The target is a DUF1579 domain-containing protein from Actinomycetes.

Target sequence: MTTLRDLDRLVGTWTVSGGATGTVTYAWLDGGHFLVQNIDLHQNGQHVTGIEIIGHHKPFGAEQAEEDVTSRFYGRDGDTLDYVYDLDGDTLTIWGGHRGSPAHYRATFDAEGTTLSGEWVWPGGSYRAIQTKVS

Starting minibinder sequence: GEEERREAERELFRVLHFFLEAAAANVKISDEEKERAIDRSVNALRILGVSDDEIAEFKRLVRNAEDSEDYQEIMRFITKKAGVVFQFFV

The predicted pose of the binder on its target:
């Protein structure tokens, strides 16, 4: 079970290490309905920057927001990528595209909530991605 | 050079993601979509050093793909043979 509010644990600035290096920052957009991730990473010789907007999709005119917590990344190359977030206890899962996707990040918060240790996996590959809270 | 390689990796990541979406949604890819995926991939695979024989195998995998497991096999090919790293941002 994931509520959007439970992602408040991500708020702050994190240094990323492992298969990707750099910084990610999470902050609530005014209104409290969307968590915004700013991404500044280096991976496999590439500089990856962009923003990701995480929340419940609610098309204008809908009676209720959609149940899943989903996101869209907007990158420097003009690409957009969609994800689904699932936080169960201390375990964060980010599915690439759709819930149940063969590509996902899975990570566990430590007891202090200052280290999120995990791994992206997909058919044929994986990399570790460890996030350490700076502030 | 370096920029050409980065563009090739980027294009193959887009193709890999196309197959990821199909696999995750468990949908069928049309023959037209398959041929476009092949067309988008061939030059990039060559730039990244994938042999002509392996490119022929890639085409066969795409053309014969029918379900999520087939799409995942194509993704494994792109990952293993072209060295493409999936870039999901945490």
């Amino acid at each position: 079970m994931t509520t959007l509010r439970d992602l408040d644990r991500l708020v702050g600035t994190w240094t990323v290490s492992g298969g990707a290096t750099g910084t990610v920052t999470y902050a609530w957009l005014d209104g409290g309905h969307f968590l915004v991730q700013n991404i500044d990473l280096h991976q496999n010789g590439q500089h990856v920057t962009g923003i990701e907007i995480i929340g419940h999709h609610k098309p204008f005119g809908a009676e209720q927001a959609e149940e899943d917590v989903t996101s869209r990344f907007y990158g420097r190359d003009g690409d957009t990528l969609d994800y689904v977030y699932d936080l169960d206890g201390d375990t964060l899962t980010i599915w690439g595209g759709h819930r149940g996707s063969p590509a996902h990040y899975r990570a566990t918060f430590d007891a202090e909530g200052t280290t999120l240790s995990g791994e992206w996996v997909w058919p044929g590959g994986s990399y570790r991605a460890i996030q350490t809270k700076v502030s | 050079g370096e920029e050409e390689r980065r563009e090739a990796e980027r294009e193959l990541f887009r193709v890999l993601h196309f197959f990821l979406e199909a696999a995750a949604a468990n949908v069928k890819i049309s023959d037209e979509e398959k041929e476009r995926a092949i067309d988008r991939s061939v030059n990039a695979l060559r730039i990244l050093g994938v042999s002509d024989d392996e490119i022929a195998e890639f085409k066969r995998l795409v053309r014969n793909a029918e379900d999520s497991e087939d799409y995942q096999e194509i993704m494994r090919f792109i990952t293993k043979k072209a060295g493409v790293v999936f870039q999901f941002f945490v």

All structures and effects on binding described here are a model's predictions, not measurements.

## Round 1: Gln72 and Thr79

The starting binder, our first reference, receives methionine in place of Gln72 and isoleucine in place of Thr79, both in helix 4. Predicted affinity is much lower. Met72 lies against the target's Pro102 and Pro123, as glutamine does. Ile79 still touches target Trp122 but, lacking a hydroxyl, loses threonine's hydrogen bonds to Trp122 and the Pro123 backbone, along with its contact with Gly124. Those bonds are a likely explanation, though the two mutations are not separated.

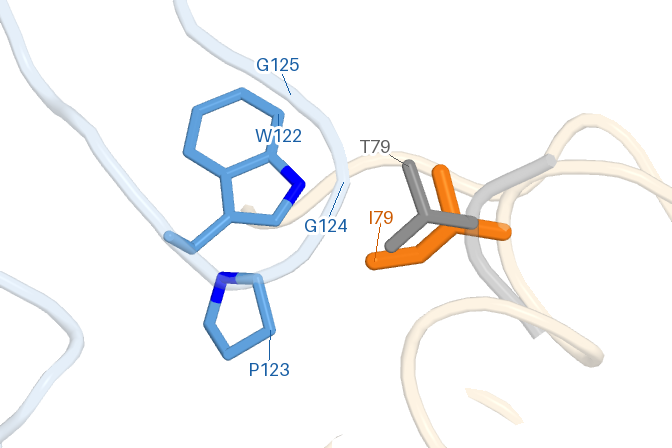
Isoleucine (orange) in place of binder Thr79 (gray), with target Trp122, Pro123 and Gly124 in blue. The close-ups each come from a single predicted structure, whose polar contacts are dashed; some don't hold up in repeat predictions, and the text doesn't count them.

## Round 2: Phe86

With methionine in place of Phe86, in the binder's C-terminal loop, predicted affinity is higher. Phenylalanine touches the target's Ala103 and Trp122, methionine only Trp122. Nearby, binder Gln87 gains a hydrogen bond to the backbone of target Gln43, and the backbone of binder Phe88 gains one to target Tyr83, while a few other contacts lapse. A flexible side chain may let the loop settle better. This variant becomes the reference.

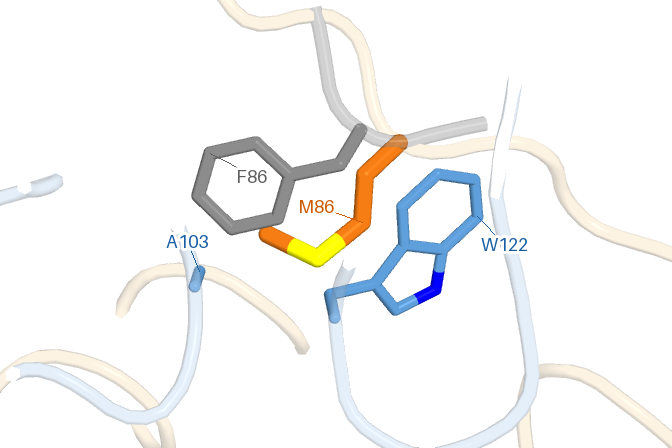
Methionine in place of binder Phe86, with target Ala103 and Trp122.

## Round 3: Met75

Arginine in place of Met75, in helix 4, gives a far lower predicted affinity. Methionine rests against target Pro123, whereas the arginine variant cannot be placed reliably on the target. A charge probably suits this nonpolar contact poorly.

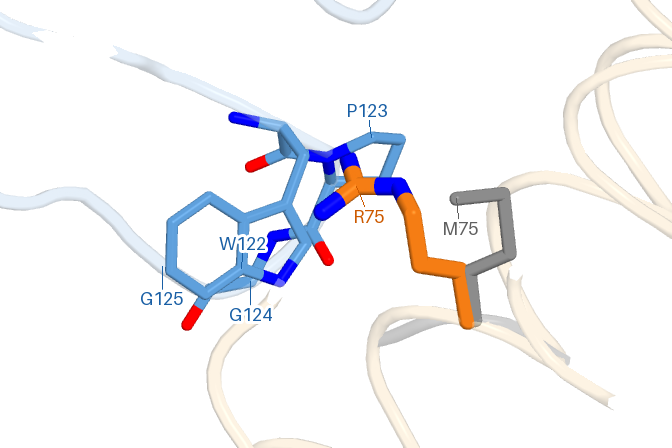
Arginine in place of binder Met75, overlaid on the reference pose, with target Trp122, Pro123 and Gly124.

## Round 4: Arg10 and Phe88

This round pairs histidine in place of Arg10, in helix 1, with valine in place of Phe88, in the loop. Predicted affinity is lower. Arginine's salt bridges to target Asp77 and Asp79 give way to a hydrogen bond with Asp77. Valine keeps the ring's contacts with target Trp120 and Tyr127 but does not reach Ala103 or Trp122. The lost charge, the lost bulk or both could be responsible.

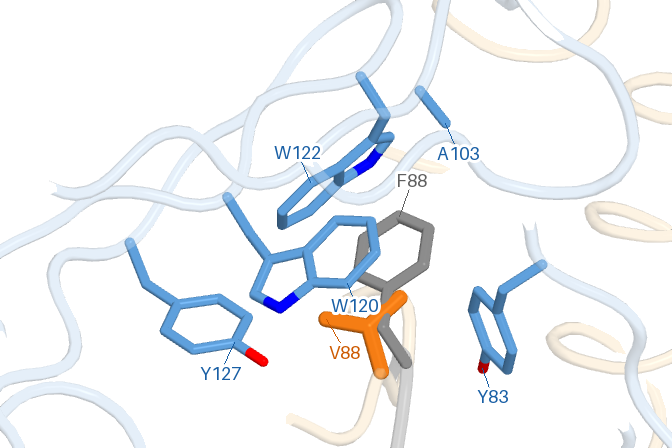
Valine in place of binder Phe88, with target Ala103, Trp120, Trp122 and Tyr127.

## Round 5: Leu20 and Met75

With glutamate in place of Leu20 and alanine in place of Met75, predicted affinity is much lower. In the reference, Leu20 in helix 1 covers the target's Pro102 and Ala103, and Met75 meets its Pro123. The variant has no trustworthy bound arrangement to inspect. Charging one side chain and shortening the other plausibly spoils this hydrophobic patch, but their shares are unknown.

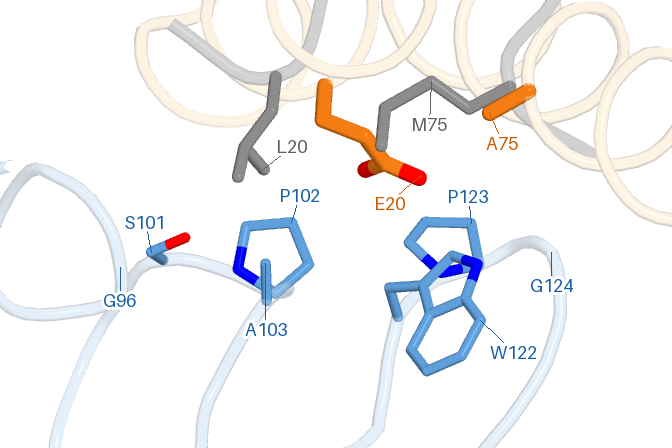
Glutamate in place of binder Leu20 and alanine in place of Met75, with target Pro102, Ala103 and Pro123.

## Round 6: Arg10

Glutamine in place of Arg10 leaves predicted affinity about the same. The salt bridges to target Asp77 and Asp79 are exchanged for a hydrogen bond to target Gln46, which binder Arg6 now also touches. The charge appears dispensable, which points toward Val88 as the likelier problem in round 4. The reference keeps arginine.

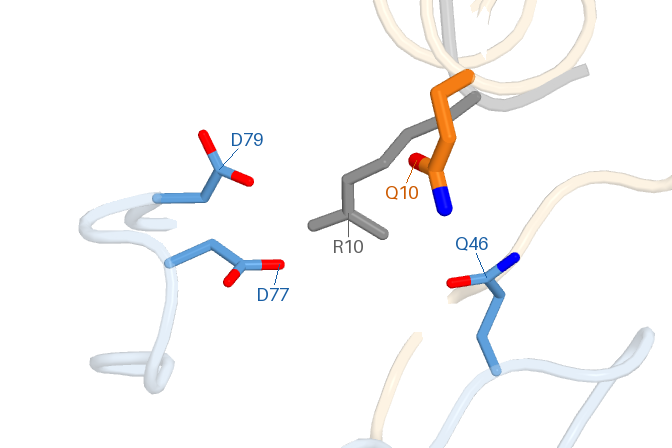
Glutamine in place of binder Arg10, with target Gln46, Asp77 and Asp79.

## Round 7: Phe89

The loop now takes asparagine in place of Phe89, and predicted affinity is higher. Phenylalanine makes nonpolar contacts with the target's Val48, Phe73 and Leu81. Asparagine instead lies against target Glu52 and Tyr83, hydrogen bonding to Glu52 and Tyr85 through its side chain and to Gln37 and Tyr83 through its backbone. An amide both donates and accepts hydrogen bonds, and satisfying these polar groups on the target's strands seems to outweigh the lost hydrophobic contact. The new reference carries Met86 and Asn89.

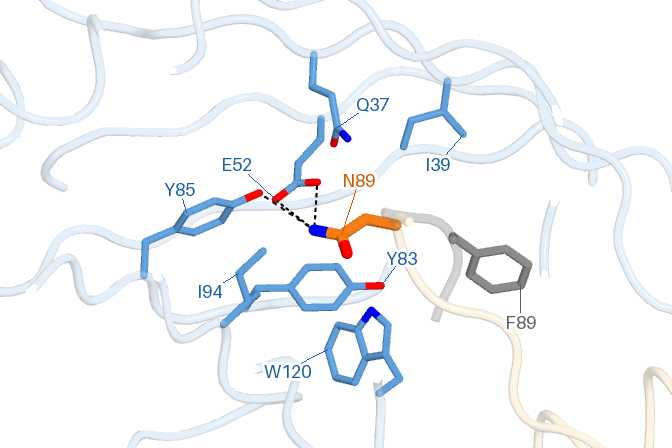
Asparagine in place of binder Phe89, with target Gln37, Glu52, Tyr83 and Tyr85.

## Round 8: Ala24 and Asn89

Serine in place of Ala24, in helix 1, comes with histidine in place of Asn89. Predicted affinity hardly changes, and neither is kept. Serine sits against target His98 and Ser101, like alanine. Histidine hydrogen bonds to the target's Glu52, Tyr83 and Tyr85 and reaches its Ile39, Phe73 and Ile94, though asparagine's backbone bonds are gone. Another donor and acceptor can apparently serve here.

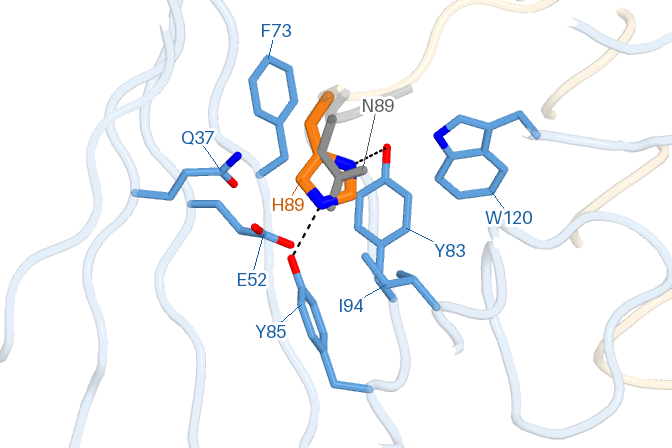
Histidine in place of binder Asn89, with target Glu52, Phe73, Tyr83 and Tyr85.

## Round 9: Glu21 and Phe88

For leucine in place of both Glu21 and Phe88, predicted affinity is similar to that of the reference, which stays. Leu21, in helix 1, loses glutamate's hydrogen bond to target His98 and only grazes that loop. Leu88 retains contact with target Tyr83 and Trp120, gives up Ala103 and Trp122, and moves its backbone hydrogen bond from Tyr127 to Gln43. An aromatic ring seems optional if the side chain is sufficiently large and nonpolar.

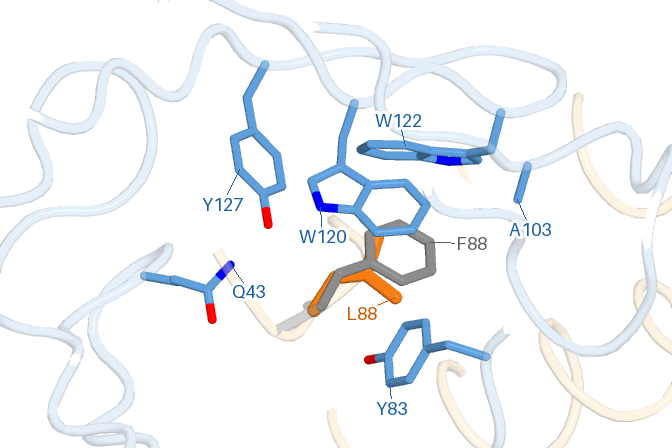
Leucine in place of binder Phe88, with target Gln43, Tyr83 and Trp120.

## Round 10: Gln72

Glutamate in place of Gln72 has no clear effect on predicted affinity and is not kept. The two side chains have nearly the same shape, and both lean on target Pro102 and Pro123. This tolerance fits the idea that Ile79 causes the loss in round 1, without proving it.

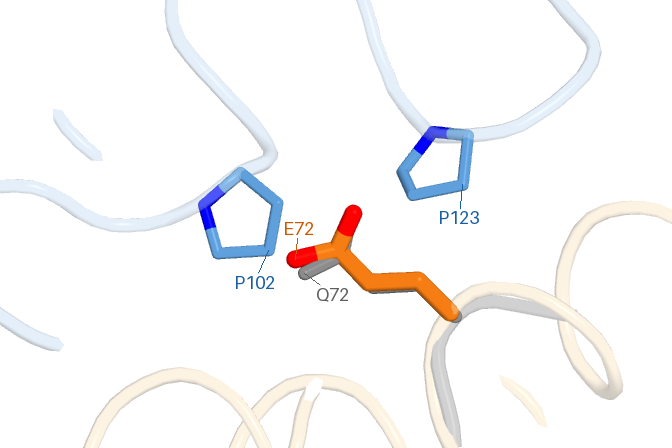
Glutamate in place of binder Gln72, with target Pro102 and Pro123.

## Round 11: Ala24

Serine in place of Ala24 is now the only mutation. Predicted affinity is essentially unchanged, so alanine stays. Either small residue fits against target His98 and Ser101, and the hydroxyl adds no hydrogen bond to the target. Binder Gln87 regains its bond to the backbone of target Gln43, without evident benefit.

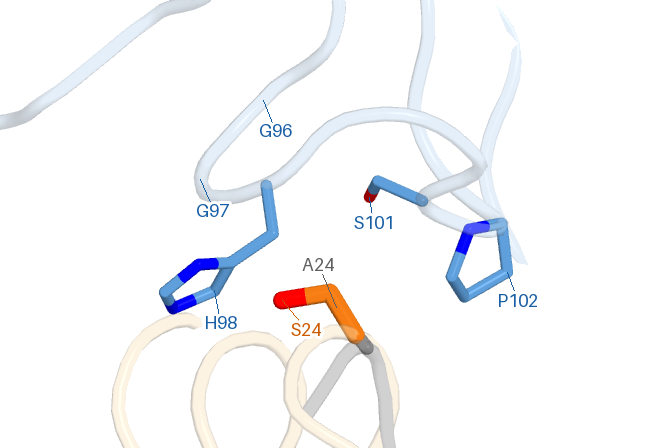
Serine in place of binder Ala24, with target His98 and Ser101.

## Round 12: Phe88

With tryptophan in place of Phe88, predicted affinity stays about level. The larger ring keeps phenylalanine's contacts with the target's Tyr83, Ala103, Trp120, Trp122 and Tyr127 and extends to Gly96, while binder Thr79 loses its packing against target Trp122. The pocket appears to accept extra bulk without rewarding it, and Phe88 remains.

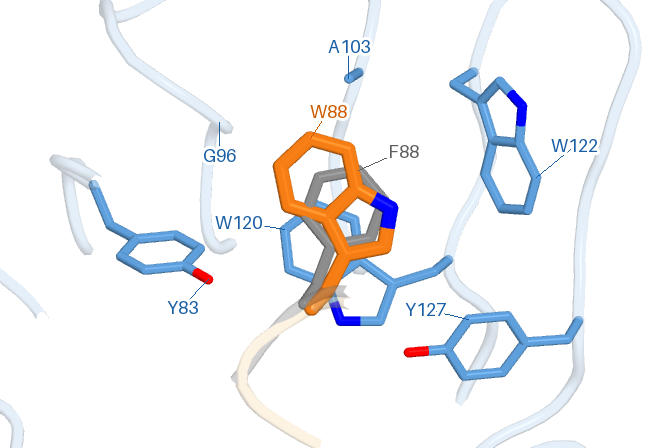
Tryptophan in place of binder Phe88, with target Gly96, Trp120, Trp122 and Tyr127.

## Round 13: Val90

At the binder's C terminus, leucine in place of Val90 gives much the same predicted affinity. Both branched hydrophobic side chains touch target Tyr105 and Gln131, so the extra carbon finds no new partner. Valine is retained.

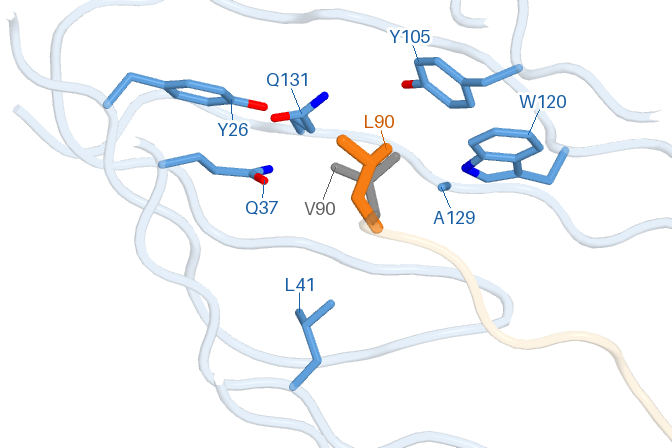
Leucine in place of binder Val90, with target Tyr105, Trp120 and Gln131.

## Round 14: Met75 and Gln87

Here the mutations are phenylalanine in place of Met75 and valine in place of Gln87. Predicted affinity is far lower. Phe75 keeps target Pro123 and adds Trp122, but binder Thr79 loses its hydrogen bond to that tryptophan, and both it and binder Arg76 leave target Gly124. In the loop, Val87 touches target Val48 where glutamine meets Gln43. The rigid ring may disturb helix 4, echoing the bond lost in round 1, although valine could also contribute.

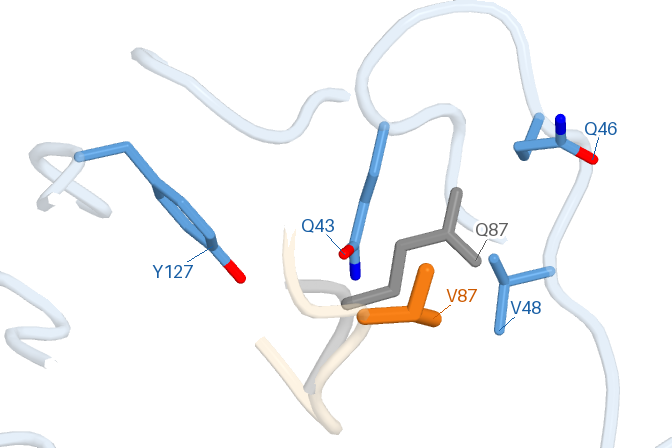
Valine in place of binder Gln87, with target Gln43, Gln46 and Val48.

## Round 15: Phe88 and Val90

Glutamate in place of Phe88, together with phenylalanine in place of Val90, makes predicted affinity much lower. Glu88 only skims the target's aromatic pocket, where a carboxylate would be costly to bury. Phe90 meets target Ile94 and Trp120 instead of Tyr105 and Gln131. Between them, binder Asn89 loses its hydrogen bonds to target Gln37 and Glu52. Either mutation could be unseating the loop.

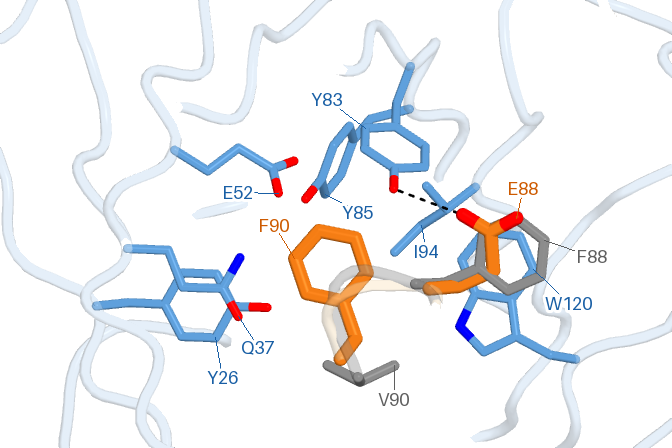
Glutamate in place of binder Phe88 and phenylalanine in place of Val90, with target Gln37, Glu52, Ile94 and Trp120.

## Round 16: Phe13 and Ala24

Helix 1 receives asparagine in place of Phe13 and serine in place of Ala24. Predicted affinity is higher, and both are kept. Phe13 only brushes target Leu81, and Asn13 has no lasting target contact. Ser24 keeps alanine's contacts and now hydrogen bonds to the backbone of target His98. Binder Leu20 gains target Gly96, and binder Arg10 trades its salt bridge with target Asp77 for a hydrogen bond to Gln46. Since serine alone is neutral in round 11, Asn13 seems to matter, by itself or with Ser24. Its own contacts do not explain why; perhaps removing the ring lets the helix shift.

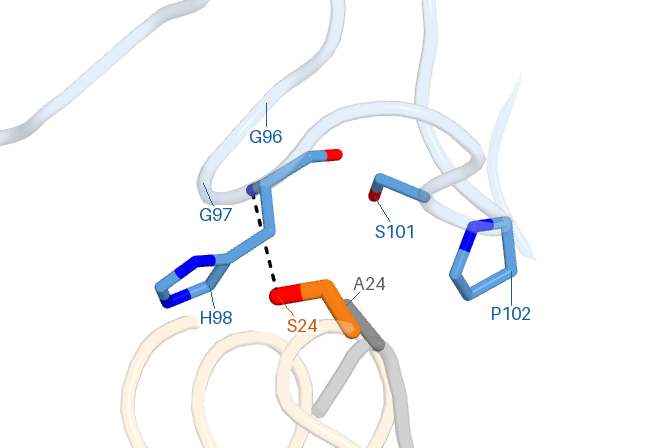
Serine in place of binder Ala24, with target Gly96, His98 and Ser101.

## What the predictions favor

The best design overall carries Asn13, Ser24, Met86 and Asn89, and its predicted affinity is much higher than that of the starting binder.

Final sequence: GEEERREAERELNRVLHFFLEAASANVKISDEEKERAIDRSVNALRILGVSDDEIAEFKRLVRNAEDSEDYQEIMRFITKKAGVVMQFNV

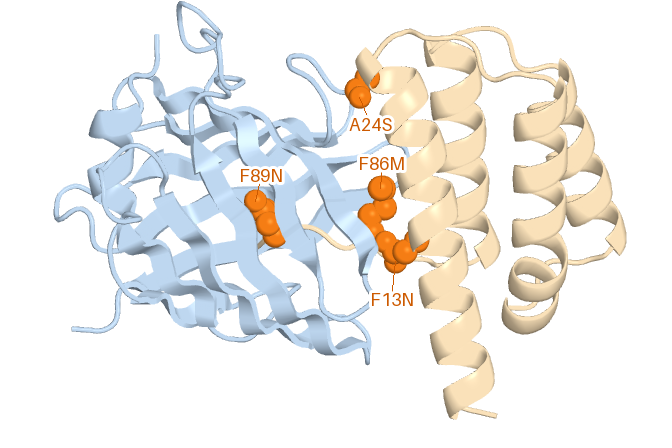
The final complex, with the target in pale blue, the binder in pale orange and the side chains that differ from the start as orange spheres.

In the binder's C-terminal loop, the predictions favor a sizeable hydrophobic residue at position 88 (phenylalanine, tryptophan or leucine) against target Trp120 and its aromatic neighbors. Position 89 does best with asparagine or histidine, hydrogen bonding to target Glu52 and Tyr85. Methionine is preferred to phenylalanine at 86, and valine or leucine serves at 90.

On the binder's helices, they favor keeping Leu20 and Met75 against the target's prolines, and Thr79 bonded to target Trp122 and the Pro123 backbone. Asn13 paired with Ser24 helps, while positions 10, 21 and 72 tolerate some changes in charge.

The clearest thing to avoid is arginine at binder position 75. Paired mutations also argue, less directly, against alanine or phenylalanine there, glutamate at 20 or 88, valine at 87 or 88, phenylalanine at 90, and losing the hydroxyl at 79.